# Swapping side chains in a nanobody against a TfoX domain protein

The target is a TfoX N-terminal domain-containing protein from Actinomycetes.

Target sequence: MGTVVRMGRPSDDAVELLHEIAAILRAAGPVELGTMFHNPGIRTGTKIVAFIGSDDRLIVKVPRERALELIEQGRAAPLSMGRRTMREWIEVPAGDDLHTHDPSKTLETWSALTRESFDYVRSLLN

Starting nanobody, numbered sequentially along its chain: EVQLVESGGGLVQPGGSLRLSCAASGFAIISAIMSWVRQAPGKGLEWIGRIFFAGSTKYNPSLKSLVTISRDNSKNTLYLQMNSLRAEDTATYYCATMKISIINYKAKYYWGQGTTVTVSS

Every structure and every effect on binding described here comes from computation rather than experiment.

## Y109K

What happens when lysine replaces the binder's Y109, in CDR3?

Prediction: The variant ranks lower, so the starting design remains the template, the best design so far. Y109 rests against target D102 and hydrogen-bonds to it and to target S104. Lysine offers only a salt bridge to D102, which apparently cannot replace the ring's fit and hydrogen bonds.

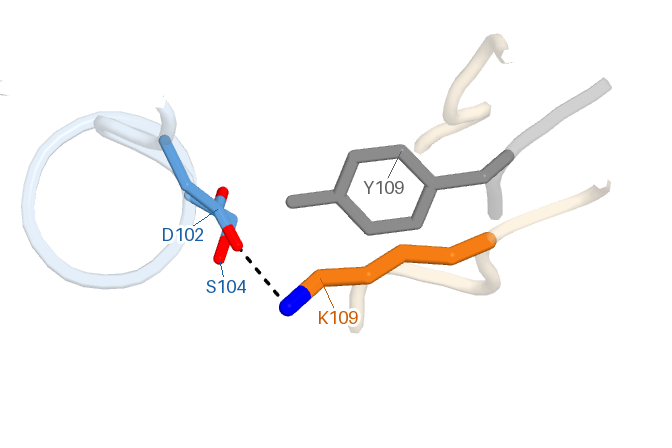
Y109K beside target D102 and S104, with the old side chain gray, the new one orange and target residues blue. Here and below, any dashes link polar atoms that lie close in one sampled model; a bond that most other predictions lack is treated as absent in the text.

## F52G/Y105G/Y109N

How does the binder fare with three aromatic residues in CDR2 and CDR3 made smaller?

Prediction: It ranks far lower. Glycines give up the ring contacts of F52 with target D12 and E16, and of Y105 with target S111, A112 and R115. N109 finds no lasting partner, and the binder shifts position. No single swap can be blamed.

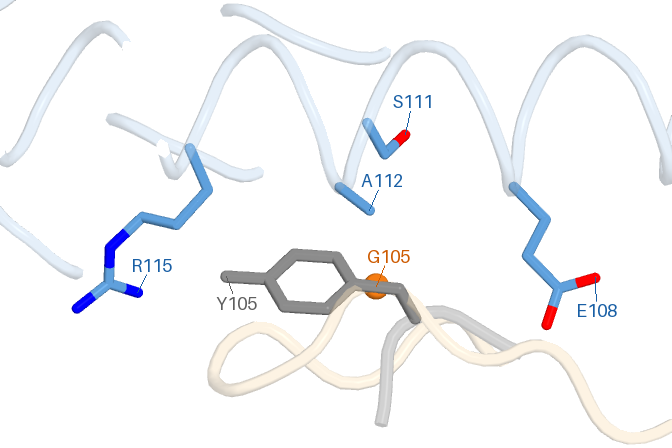
Y105G with target E108, S111, A112 and R115.

## A32N/I33N/Y105T

What about two asparagines in CDR1 and a threonine in CDR3?

Prediction: These swaps are expected to hurt badly. In the template, I33 lies against target E20 and makes a backbone hydrogen bond to it, while Y105 hydrogen-bonds to target R115. The variant cannot be placed reliably, so its contacts offer no explanation.

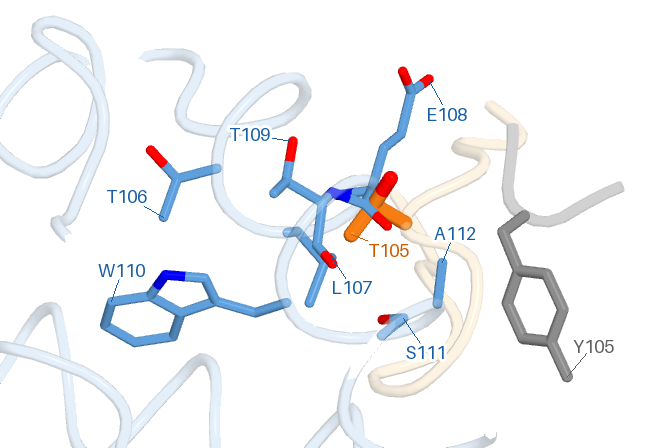
Y105T, with the variant overlaid on the template's pose, near target E108, S111 and A112.

## K58H

How does histidine compare with lysine at CDR2 position 58?

Prediction: Histidine ranks lower. K58 forms a salt bridge with target D13 and a hydrogen bond to the backbone of target H99. Histidine only grazes them, probably because it is shorter and mostly uncharged. The binder's R50 also loses its bridge to D13.

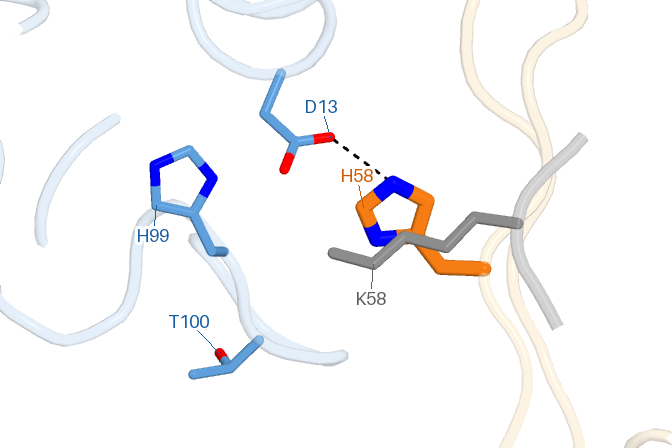
K58H near target D13, H99 and T100.

## F52G/S56R

What if CDR2 loses a ring and gains an arginine?

Prediction: The pair ranks higher and becomes the template. Where S56 hardly reaches target D12, R56 lies along D12 and D13 and forms salt bridges with target D13 and E16. G52 surrenders the ring's contacts. Charge pairing with this acidic helix plausibly outweighs that loss, though neither swap is tested alone.

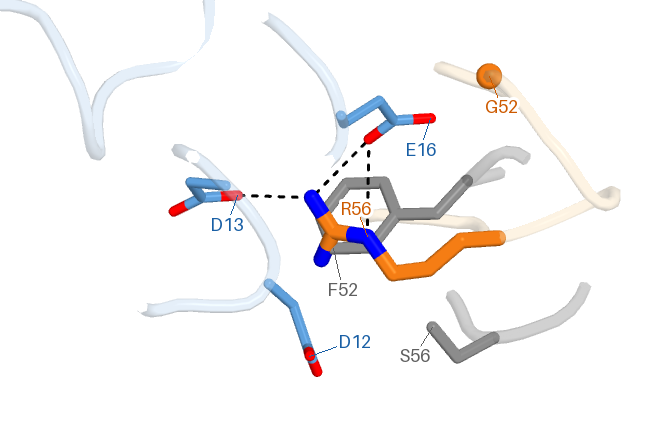
S56R and F52G facing target D12, D13 and E16.

## I100L

Does it matter whether CDR3 position 100 holds isoleucine or leucine?

Prediction: Leucine is expected to hurt, so I100 stays. Both touch the hydrophobic target residues I24 and L107, but leucine loses the contact with target E108. Since the two are the same size, the position of the branch seems to matter.

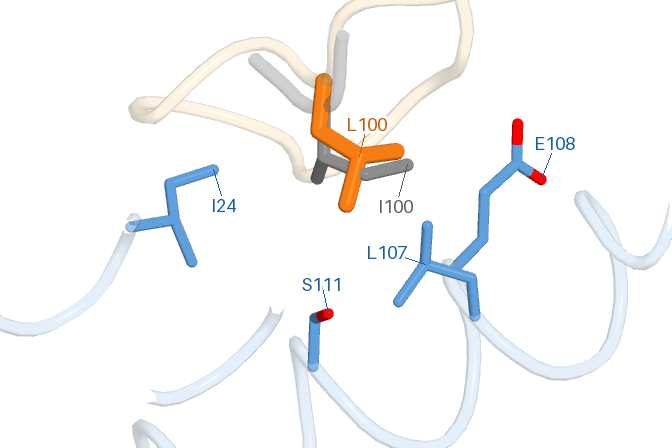
I100L among target I24, L107, E108 and S111.

## G52Y/F53R/A107V

What follows from tyrosine and arginine in CDR2, together with valine in CDR3?

Prediction: The combination is expected to help, and all three swaps enter the template. Y52 covers target E16 and hydrogen-bonds to target D13. Position 53 trades contacts with target E16 and H19 for target E20 and A23, including a salt bridge to E20. V107 keeps the backbone hydrogen bond to target E108 and adds contact with target S104. Any of these gains might offset the losses elsewhere, which include binder R50's bridge to D13.

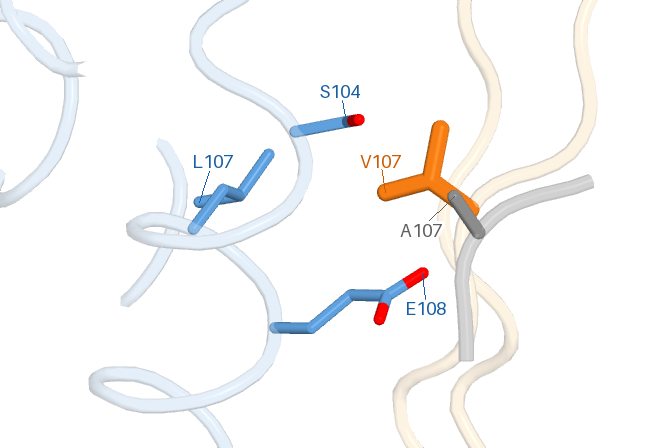
A107V beside target S104, L107 and E108.

## K106H

What does histidine do in place of the CDR3 lysine K106?

Prediction: The ranking is essentially unchanged, and the template keeps K106. Either residue merely brushes target E108, which suggests that little is at stake.

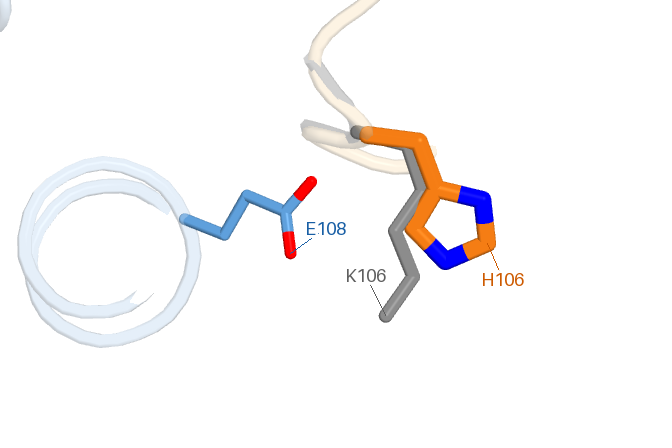
K106H near target E108.

## M98L/V107A/Y109E

How does CDR3 respond to a leucine, a return to alanine and a glutamate?

Prediction: This variant ranks lower. L98 settles against target S104, but A107 lets go of that same residue. E109 removes the tyrosine's hydrogen bond and puts a negative charge near target D102. Repulsion is a likely contributor, although it is not isolated.

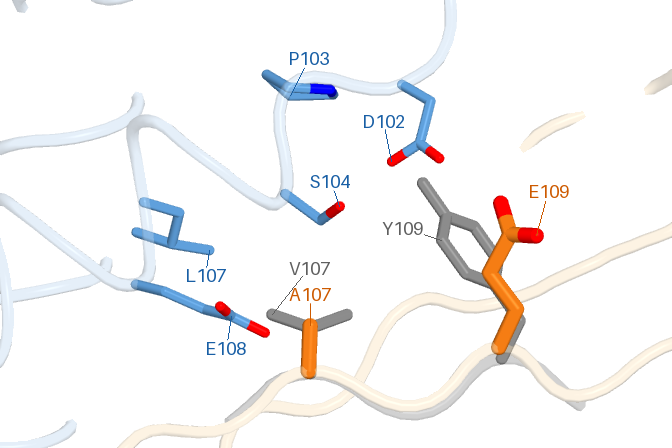
V107A and Y109E with target D102, S104 and E108.

## R53E/Y105W

Suppose CDR2 position 53 reverses its charge while CDR3 position 105 takes a larger ring: what results?

Prediction: Together they are expected to hurt. E53 loses the salt bridge to target E20, as one would expect of two acids. W105 still lies against target S111, A112 and R115, but without the hydrogen bond to R115 or the contact with target I24. Either swap could be responsible.

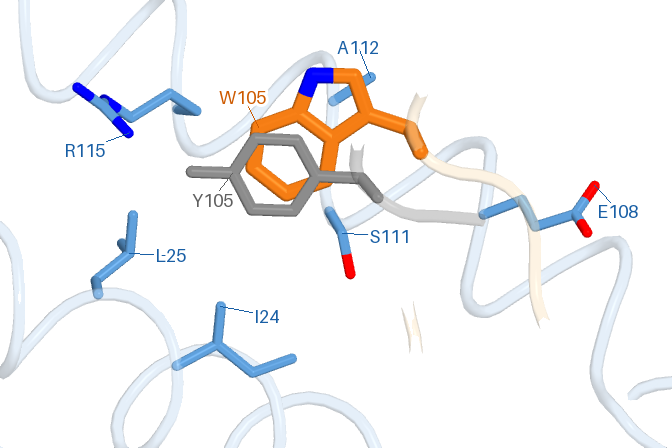
Y105W near target I24, S111, A112 and R115.

## Y52G/T57I/Y105G

What if two tyrosines become glycines and CDR2 position 57 becomes isoleucine?

Prediction: The result ranks far lower than the template. G52 loses the hydrogen bond to target D13, and G105 abandons target I24, S111, A112 and R115. Position 57 has no stable contact either way. Binder R50 gains salt bridges to target D13 and E16, evidently too little to compensate.

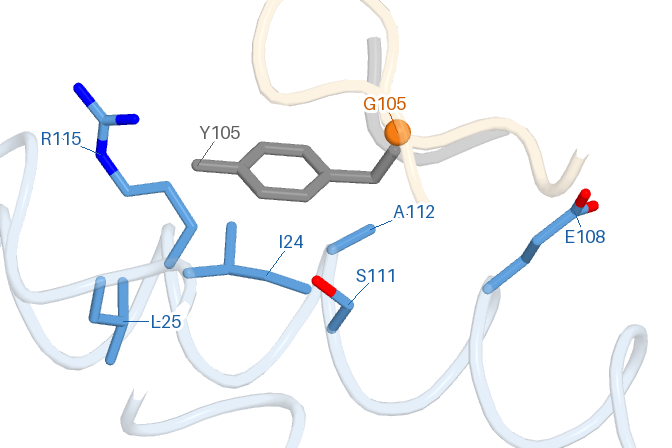
Y105G with target I24, E108, S111, A112 and R115.

## A54K/I102M/Y109V

Where does a variant land with lysine in CDR2 and methionine and valine in CDR3?

Prediction: It ranks lower. K54 newly reaches target H19, and M102 touches target A27 as well as I24. V109, however, loses the hydrogen bond and close fit to target D102. That loss may dominate, in keeping with Y109K.

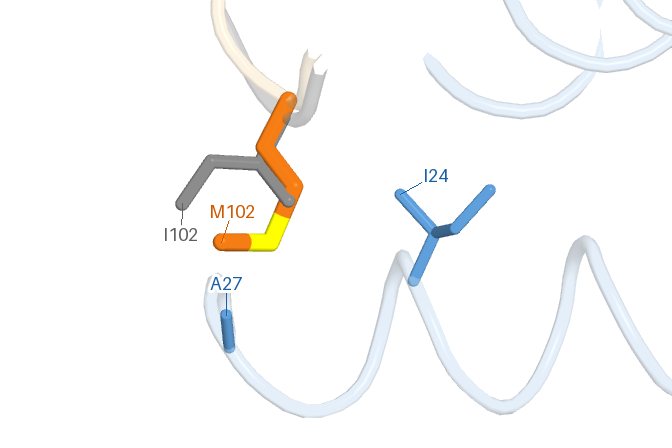
I102M beside target I24 and A27.

## R50Y/R56Y/Y105W

What comes of turning two CDR2 arginines into tyrosines, with tryptophan at position 105?

Prediction: The set is expected to hurt greatly. In the current template, R56 forms salt bridges with target D12 and E16; Y56 touches both but cannot pair with their charges. Y50, like R50, hydrogen-bonds to the backbone of the target loop around H101. W105 loses the hydrogen bond to target R115, and binder Y52 loses its own to target D13. Contact alone seems a poor substitute for these polar interactions.

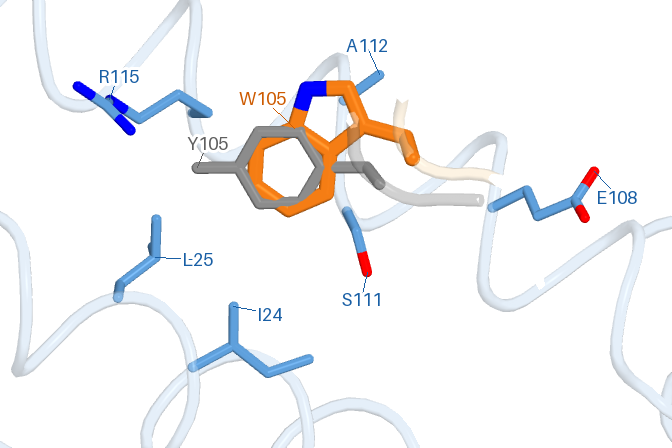
Y105W among target I24, S111, A112 and R115.

## A54Y

What is the effect of tyrosine in place of alanine at CDR2 position 54?

Prediction: Tyrosine ranks higher and joins the template. A54 has no consistent partner, whereas Y54 leans against target H19, which F53 touched before it became arginine. This swap stands alone, so the gain is its own, probably from the ring covering the histidine.

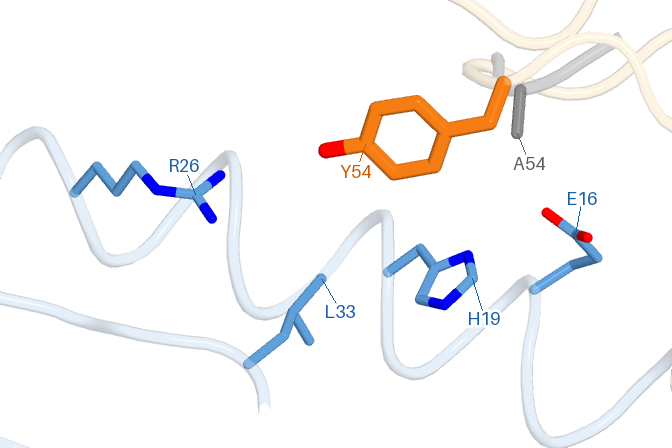
A54Y with target E16, H19, R26 and L33.

## R53N/V107R/Y109K

What happens when CDR2 gives up a positive charge and CDR3 gains two?

Prediction: The variant ranks far lower and is set aside. R107 and K109 form salt bridges with target E108 and D102, respectively. Meanwhile, N53 reduces the bridge with target E20 to a hydrogen bond, and the Y109 ring is gone. New charge pairs apparently do not repay those losses, though each swap's share is unknown.

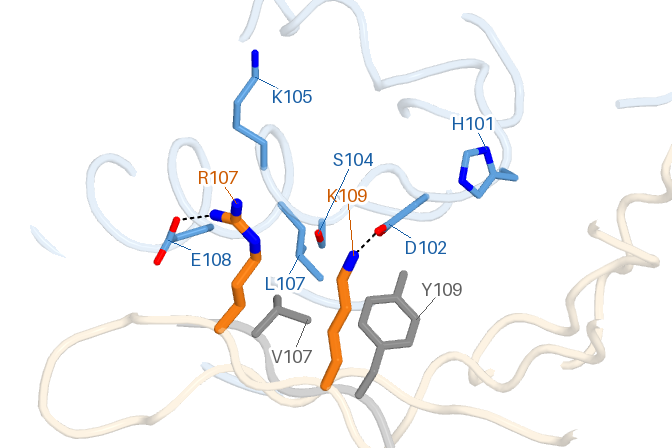
V107R and Y109K near target D102, S104, K105 and E108.

## The resulting design: F52Y/F53R/A54Y/S56R/A107V

The best design overall is the template reached with A54Y, which ranks far higher than the start and has a confidently predicted interface.

Final sequence: EVQLVESGGGLVQPGGSLRLSCAASGFAIISAIMSWVRQAPGKGLEWIGRIYRYGRTKYNPSLKSLVTISRDNSKNTLYLQMNSLRAEDTATYYCATMKISIINYKVKYYWGQGTTVTVSS

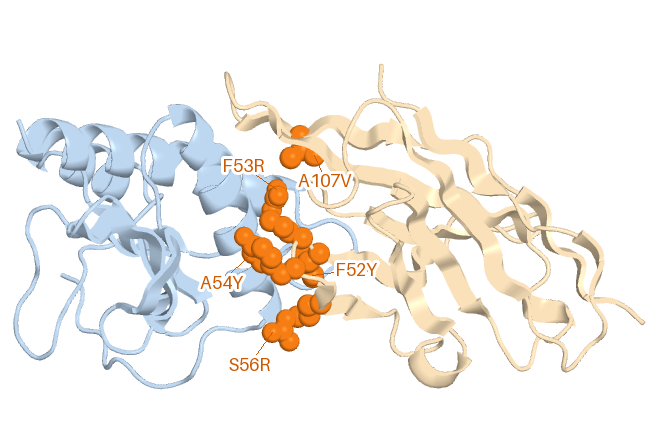
The final complex, with the target pale blue, the binder pale orange and the side chains of F52Y/F53R/A54Y/S56R/A107V as orange spheres.

## What this target wants from a binder

The predictions favor long, positive CDR2 side chains facing the target's acidic helix: R53 for target E20, R56 for target D12 and E16, and K58 for target D13. Tyrosines complete this surface, with Y52 at target D13 and E16 and Y54 at target H19. Nearby, binder I33 meets target E20, while binder W47 and R50 hold the target loop around H101.

In CDR3, they favor branched hydrophobic residues: I100 and I102 around target I24, and V107 against target S104 and E108. They also favor tyrosines that combine ring contact with a hydrogen bond, Y105 at target R115 and Y109 at target D102. Every variant replacing either ranks lower, although Y105 is never changed alone.

The predictions argue against removing the CDR2 positive charges, placing acids opposite target E20 or D102, putting leucine at binder position 100, or trading Y109 for a salt bridge.